# Designing a minibinder against a DinB-like protein

The target is a DinB-like domain-containing protein from Actinomycetes.

Target sequence: MPTAAVPPLPAEDHVCRTCGLDFAALSVEDAAALVAAVPQRARAVVEGRPDADLRRRPDPGTWSAAEYLCHLRDVHVTTTIRLHRARTEELPVVEPMLNDLRARRFRYADCDVPAVLGELAAAVAGVADELRRVGPDGWERQVTRLPGEERTVRWLLRNAAHEGRHHLADVERGLRAARPPAARG

Starting binder sequence: MISYSEVVDFVLINPDGLSIAQKILKNYISGSEAEEIVKKIRDKSQKMTQDELDKFADEVEEKLRKKVKKYPDLKSIKKLIVLTLLVADELIS

Backbone model:
């Protein structure tokens, strides 16, 4: 019987075994820089690729580039909102992303990729705006999902940085393995 | 044009949708009542599988459509958000 529950949140000191990112070693300055680079990296990953390649799933269980781009846009929209709520509310309750359900109901596979890239850039700018409002004591403020799943503002930023780095690398590899970028001519 | 599925998806599926909808509901009922309704919906939905939540959202949308058909003045974004919470609360009670 498949579990109904969303997976546990990565810990404050999470180490990703796939991409090697170590949350505890990632300064807020370096995390912010990783997030800020996402729009440029996303555009570079898709540049020169036919729309059909961007929509092709590498296998049935792995999202296409287009689906991952929608996910990354939504991660950064969500991070912007959660940074704001952590600053303005006391221990606000957050809801899970529900990744596969969201991809299905919001029809990620049918997205307009240029529009999503613009939306991602705007969402990343939103994160940057909220980060500028985090005062010296603000980094310790928390959100909660469930008892025992309290996470700091630091974690919100580190988690967003991880999402971008991890999934853009996976998208890039999937596109290279399936078909090389379109050549000139 | 207002899409019922988009309003339902915003409230029940989108992250922080319940929290945003709660703020709107407070314009119509007391803050403690709004908090209790949203907490009940959140607690129940957290125990659902994604397939169960998918079906629940469809049930909420169907009932929302019926209410607006009967009372067309309810077709505004804020009222549909409020109704989505009230229908969801009714269905899980």
């Amino acid at each position: 019987m498949p579990t109904a529950a969303v997976p546990p949140l990565p810990a404050e000191d999470h180490v990703c075994r796939t991409c090697g990112l170590d949350f505890a070693a990632l300064s807020v300055e370096d995390a912010a820089a990783l997030v800020a680079a996402v729009p440029q990296r996303a555009r570079a990953v898709v540049e020169g690729r036919p729309d059909a390649d961007l929509r092709r799933r590498p296998d049935p269980g792995t999202w296409s580039a287009a689906e991952y781009l929608c996910h990354l846009r939504d991660v950064h929209v969500t991070t912007t909102i959660r940074l704001h709520r952590a600053r303005t509310e006391e221990l606000p309750v957050v809801e899970p992303m529900l990744n596969d359900l969201r991809a299905r109901r919001f029809r990620y596979a049918d997205c307009d990729v240029p529009a999503v890239l613009g939306e991602l850039a705007a969402a990343v700018a939103g994160v940057a705006d909220e980060l500028r409002r985090v005062g010296p004591d603000g980094w310790e403020r928390q959100v909660t999902r469930l008892p025992g799943e309290e996470r700091t503002v630091r974690w919100l930023l580190r988690n967003a940085a991880h999402e971008g780095r991890h999934h853009l690398a996976d998208v890039e590899r999937g596109l290279r393995a399936a078909r090389p970028p379109a050549a000139r001519g | 044009m207002i899409s019922y599925s988009e309003v339902v998806d915003f409230v029940l599926i989108n992250p922080d949708g319940l929290s945003i909808a709660q703020k709107i509901l407070k314009n119509y009922i007391s803050g403690s009542e709004a908090e209790e309704i949203v907490k009940k919906i959140r607690d129940k939905s957290q125990k659902m599988t994604q397939d169960e939540l998918d079906k629940f959202a469809d049930e909420v949308e169907e009932k929302l459509r019926k209410k607006v058909k009967k009372y067309p003045d309810l077709k505004s974004i804020k009222k549909l958000i409020v109704l989505t919470l009230l229908v969801a609360d009714e269905l899980i009670s």

All structures and outcomes here are computed predictions rather than measurements, and real binding may differ.

## The binder's first loop and the helices around it

What do D16L/L18S, in the binder's first loop and helix 2, do to the starting template?

Prediction: The design ranks far lower, with no reliable bound position. In the template, D16 forms salt bridges with target R82 and R85, while L18 only grazes target E95. Leucine cannot pair with arginine, which may explain the loss, although L18S could contribute.

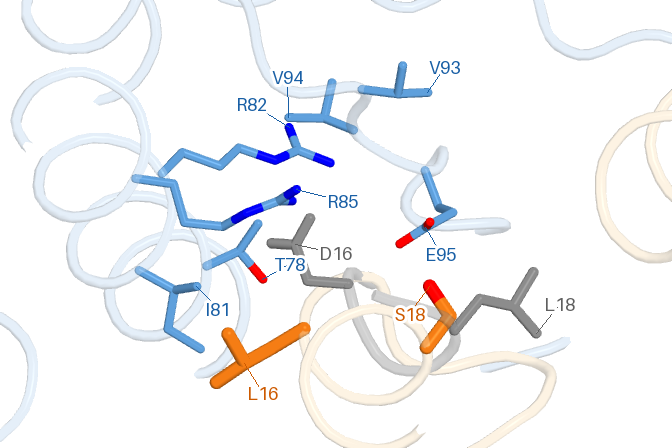
D16L/L18S overlaid on the template's pose near target R82, R85 and E95, with old side chains gray, new ones orange and target residues blue. Throughout, dashed lines are the polar contacts of just the one model drawn; a bond that most other predictions lack is treated as absent in the text.

How does R42K/Q50W, in helices 3 and 4, fare?

Prediction: Predicted binding is greatly reduced, and the binder's placement becomes uncertain. R42 originally pairs with target E95, and Q50 lies against target L98 and L101. Lysine keeps the charge with less reach, and tryptophan adds bulk; either could be responsible.

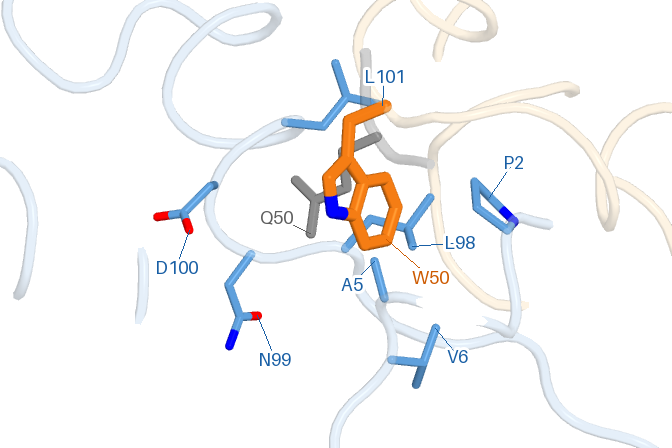
Q50W beside target A5, L98 and L101.

What if helix 3 takes R42W/K47V?

Prediction: This is predicted to impair binding severely, leaving no dependable complex. K47 has no steady target partner, whereas R42 touches target V93 and pairs with E95. Losing that salt bridge is a plausible cause.

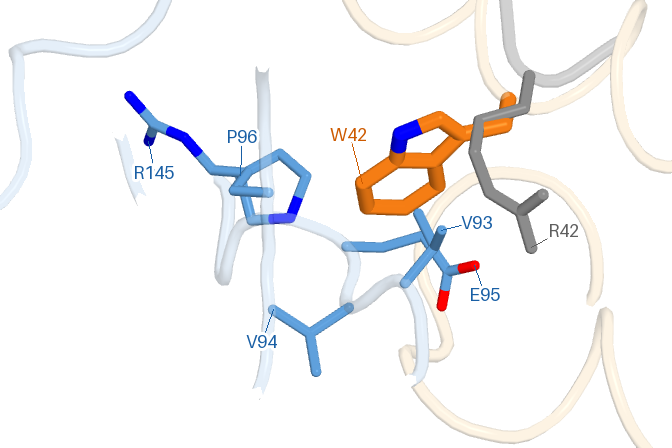
R42W overlaid on the template's pose near target V93 and E95.

What follows from D54A/D58Y in helix 4?

Prediction: The design ranks far lower and cannot be placed with confidence. In the template, D54 pairs with target R104 and R105, and D58 with R105. Removing both acids probably leaves this positive patch poorly matched.

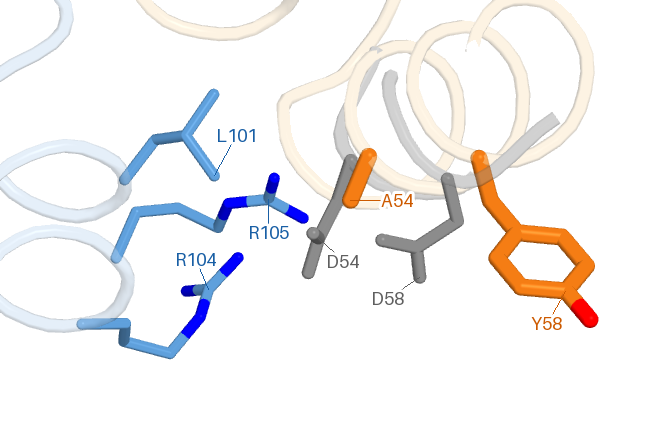
D54A/D58Y with target L101, R104 and R105.

How does the same helix respond to L53A/D54P?

Prediction: Predicted binding drops sharply, and no clear binding mode emerges. Both original residues rest against target L101. Alanine offers less hydrophobic surface, while proline removes a charge and may distort the helix.

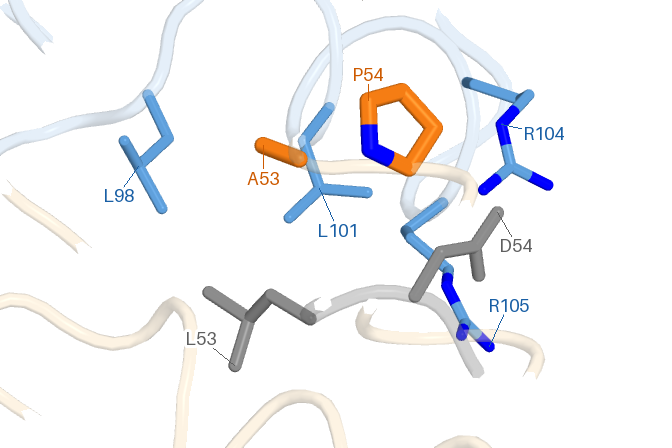
L53A/D54P near target L101, R104 and R105.

What is the effect of I13G/D16H, in helix 1 and the following loop?

Prediction: The pair is predicted to diminish binding greatly, with the complex left unresolved. I13 normally covers target L101, R105 and F106, which glycine has no side chain to do. Histidine also lacks the negative charge that D16 offers target R82 and R85.

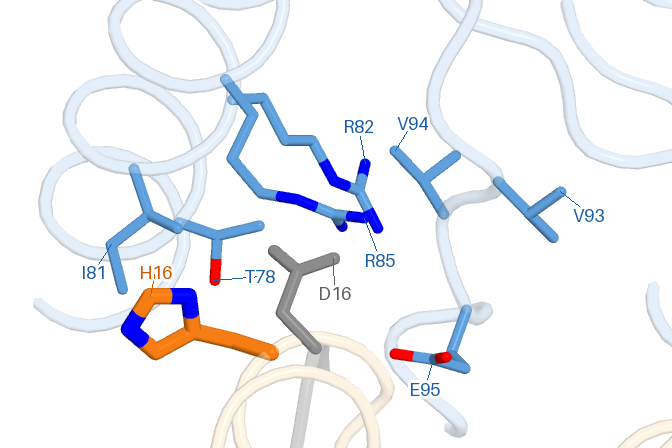
D16H overlaid on the template's pose near target I81, R82 and R85.

Where does S19Q/A57Q, in helices 2 and 4, rank?

Prediction: It ranks far lower, without a trustworthy pose. S19 hydrogen-bonds to target R85 and E95 in the template, and A57 just brushes target R105. The longer glutamines may crowd either site.

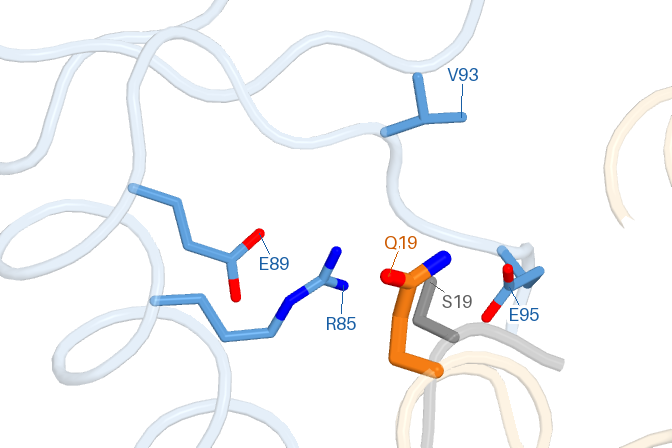
S19Q overlaid on the template's pose near target R85 and E95.

## Helix 4 and the surface around target L101

The template is still the starting sequence. What does Q50L/D54E do to it?

Prediction: Predicted binding is essentially unchanged, so the template stays. L50 still touches target L98 and L101 but gives up glutamine's hydrogen bond to the L101 backbone. E54 retains the salt bridges to target R104 and R105, suggesting that charge matters more here than length.

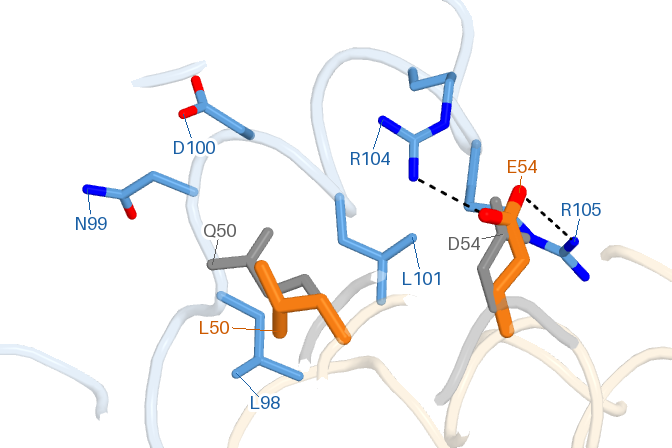
Q50L/D54E with target L98, L101, R104 and R105.

What happens with the phenylalanines of K47F/Q50F?

Prediction: The design ranks far lower, and its position on the target is uncertain. F50 cannot form glutamine's side-chain hydrogen bond, but neither can the tolerated L50, and K47 has no lasting contact to lose. The contacts do not explain this result.

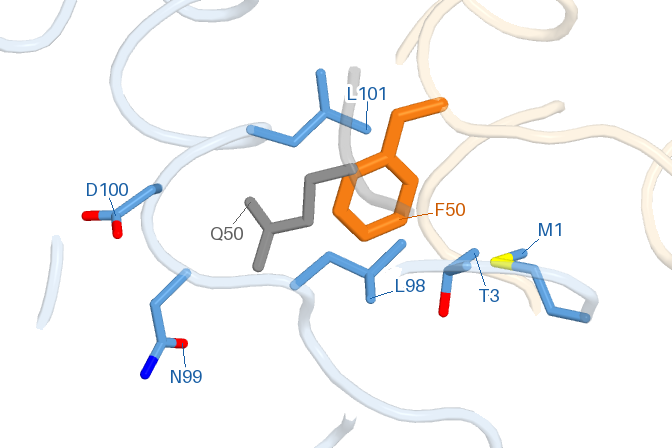
Q50F near target L98, D100 and L101.

How does L53F/A57E in helix 4 compare with the template?

Prediction: Predicted binding is much reduced, with no settled pose. Phenylalanine may fit poorly where L53 meets target L101. An acid near target R105 might seem attractive, but any benefit from E57 fails to show in this pair.

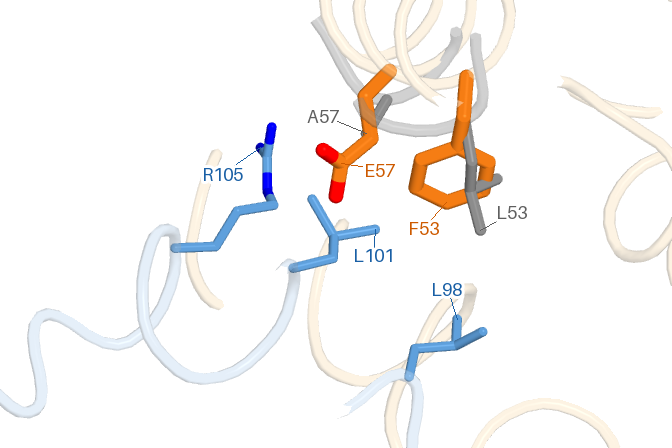
L53F/A57E overlaid on the template's pose near target L98, L101 and R105.

What comes of D16E/Q50K?

Prediction: It is predicted to impair binding heavily, and no reliable complex results. E16 keeps the charge but may be too long for the site by target R82 and R85. K50 brings a positive charge toward the target's arginine-rich helix, another possible cost.

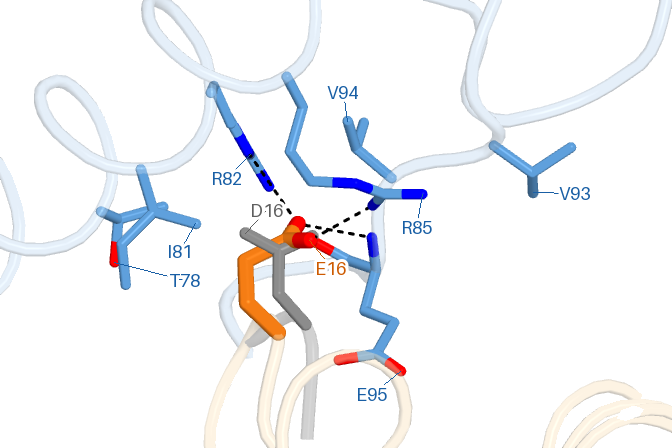
D16E among target I81, R82, R85 and E95.

How does S45K/Q50E, in helices 3 and 4, fare?

Prediction: The design ranks higher and becomes the template. S45 has no steady partner, but K45 forms a salt bridge with target E95, as binder D16 loses its backbone hydrogen bond to that residue. E50 keeps the packing and hydrogen bond with target L101, though it leaves L98. The added charge pair may help, but neither substitution is tested alone.

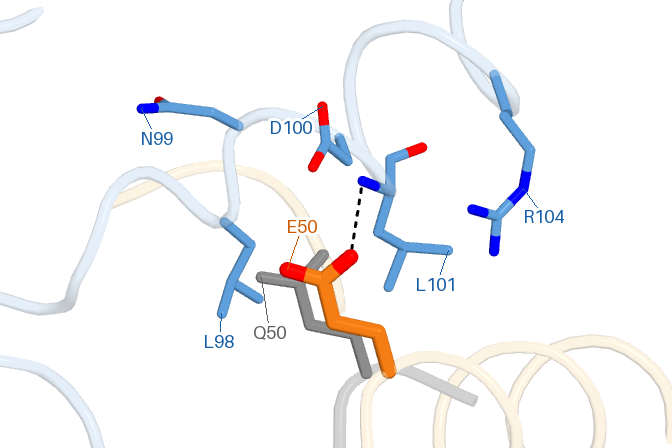
Q50E beside target L98, L101 and R104.

What does S3T/E50Y do to this new template?

Prediction: Predicted binding is improved, and both substitutions are carried forward. Position 3, near the binder's N-terminus, makes no steady target contact before or after. Y50 trades the hydrogen bond for broader packing across target A5, L98, D100 and L101. That coverage is a plausible cause, though S3T cannot be excluded. Elsewhere, binder I13 gains contact with target R102, while binder S19 and K23 lose their links to target R85 and E89.

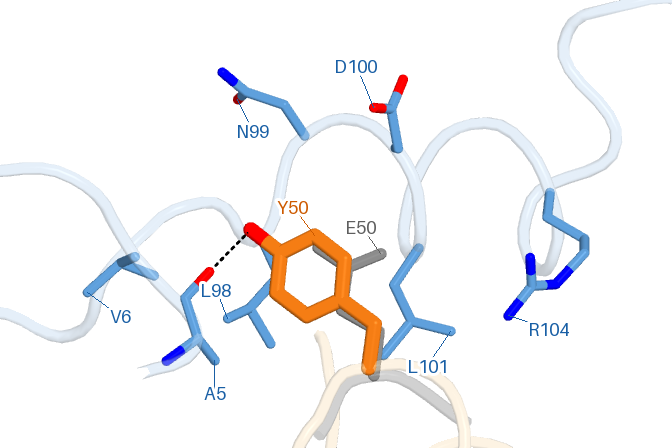
E50Y with target A5, L98, D100 and L101.

## Helix 3 and the residues facing the target's arginines

What changes with E33K/Q46R in helix 3?

Prediction: The design ranks about level, and the template is retained. Position 33 has no steady target contact either way. R46 touches target L146 as glutamine does and adds a hydrogen bond to the backbone of target R145, while binder I13 loses target L101. An extra hydrogen bond need not bring a net gain.

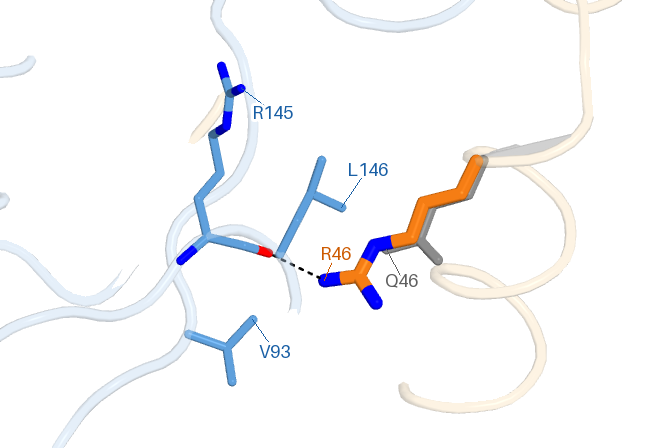
Q46R near target V93, R145 and L146.

Where does P15I/D54T, in the first loop and helix 4, rank?

Prediction: It ranks far lower. I15 keeps proline's contact with target T78 but exchanges E95 and M97 for R102. T54 scarcely reaches target L101, R104 and R105, and the salt bridges disappear. Both the altered loop and the missing charge may contribute.

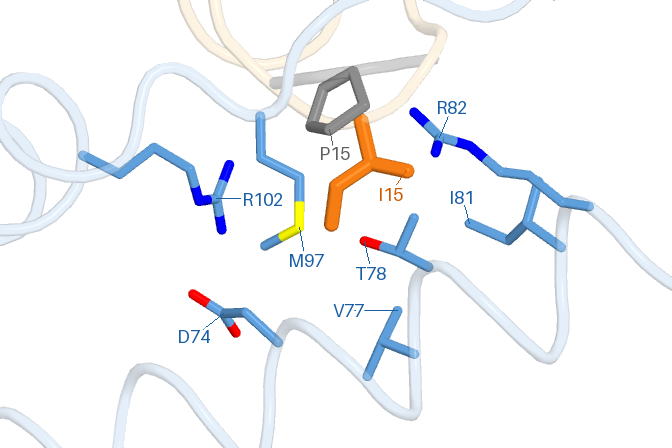
P15I among target T78, M97 and R102.

What is the effect of L18I/D54N?

Prediction: Predicted binding is reduced. I18, like leucine, only skims target E95. N54 preserves aspartate's shape, touching target L101 and hydrogen-bonding to R105, but forms no salt bridges. This again suggests that position 54 needs a negative charge.

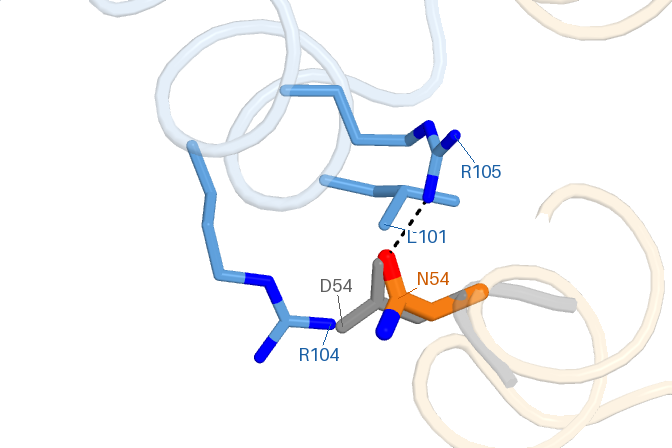
D54N with target L101, R104 and R105.

How does helix 1 respond to D9Q/I13M?

Prediction: The pair is predicted to diminish binding greatly. Q9 still lies against target R105 and F106 but loses the salt bridge to R105. M13 also keeps those neighbours, while its other packing shifts from target L101 and R102 to L98. Either the lost charge or the changed fit could be responsible.

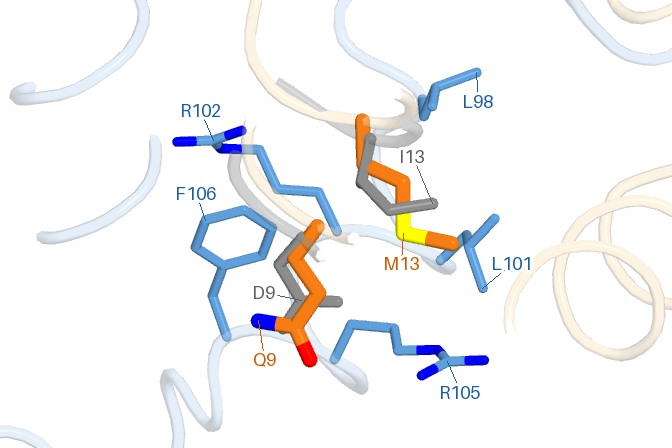
D9Q/I13M near target L98, L101, R102, R105 and F106.

What does R42E/Y50I do?

Prediction: The design ranks lower and is not kept. E42 loses arginine's salt bridge to target E95, as expected when like charges meet. I50 keeps target L98 and L101 and picks up P2, but gives up A5 and D100. The two effects cannot be separated.

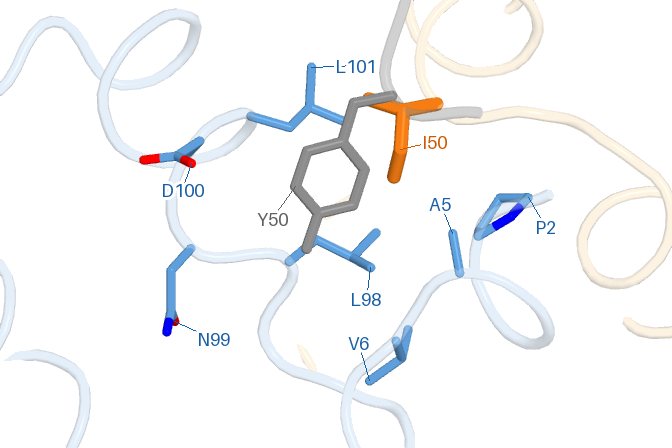
Y50I beside target P2, A5, L98, D100 and L101.

## What this target wants from a binder

The best design carries S3T/S45K/Q50Y. It ranks far higher than the start, and its interface is predicted with confidence.

Final binder sequence: MITYSEVVDFVLINPDGLSIAQKILKNYISGSEAEEIVKKIRDKKQKMTYDELDKFADEVEEKLRKKVKKYPDLKSIKKLIVLTLLVADELIS

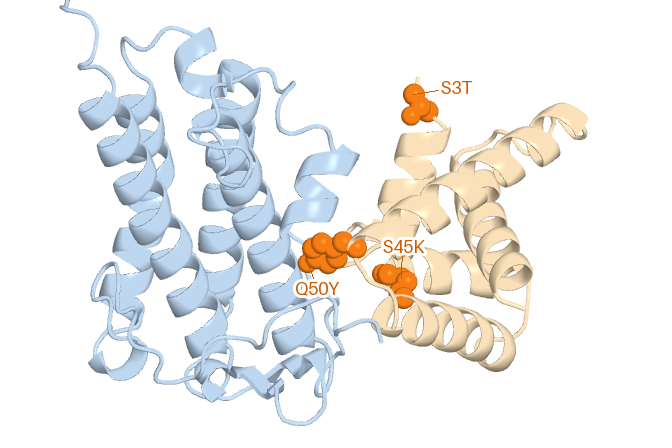
The final complex, with the target pale blue, the binder pale orange and the side chains of S3T/S45K/Q50Y as orange spheres.

The predictions favor hydrophobic packing around target L101, bordered by complementary charges. Binder I13, L53 and Y50 supply the packing. Acids at binder positions 9, 51, 54 and 58 meet target R104 and R105, with aspartate or glutamate apparently acceptable at 54. Positive side chains at 42 and 45 pair with target E95. In the loop, the predictions favor keeping P15 against target T78 and M97, and D16 against I81, even though D16's initial salt bridges are not seen in the final model.

The predictions disfavor neutralizing the acids that face target R105, reversing the charge at 42, and replacing I13, P15, D16 or L53. Aromatic character at 50 is no guarantee, since the designs with phenylalanine or tryptophan there rank far lower. Because every substitution comes paired with another, these preferences for individual positions remain inferences.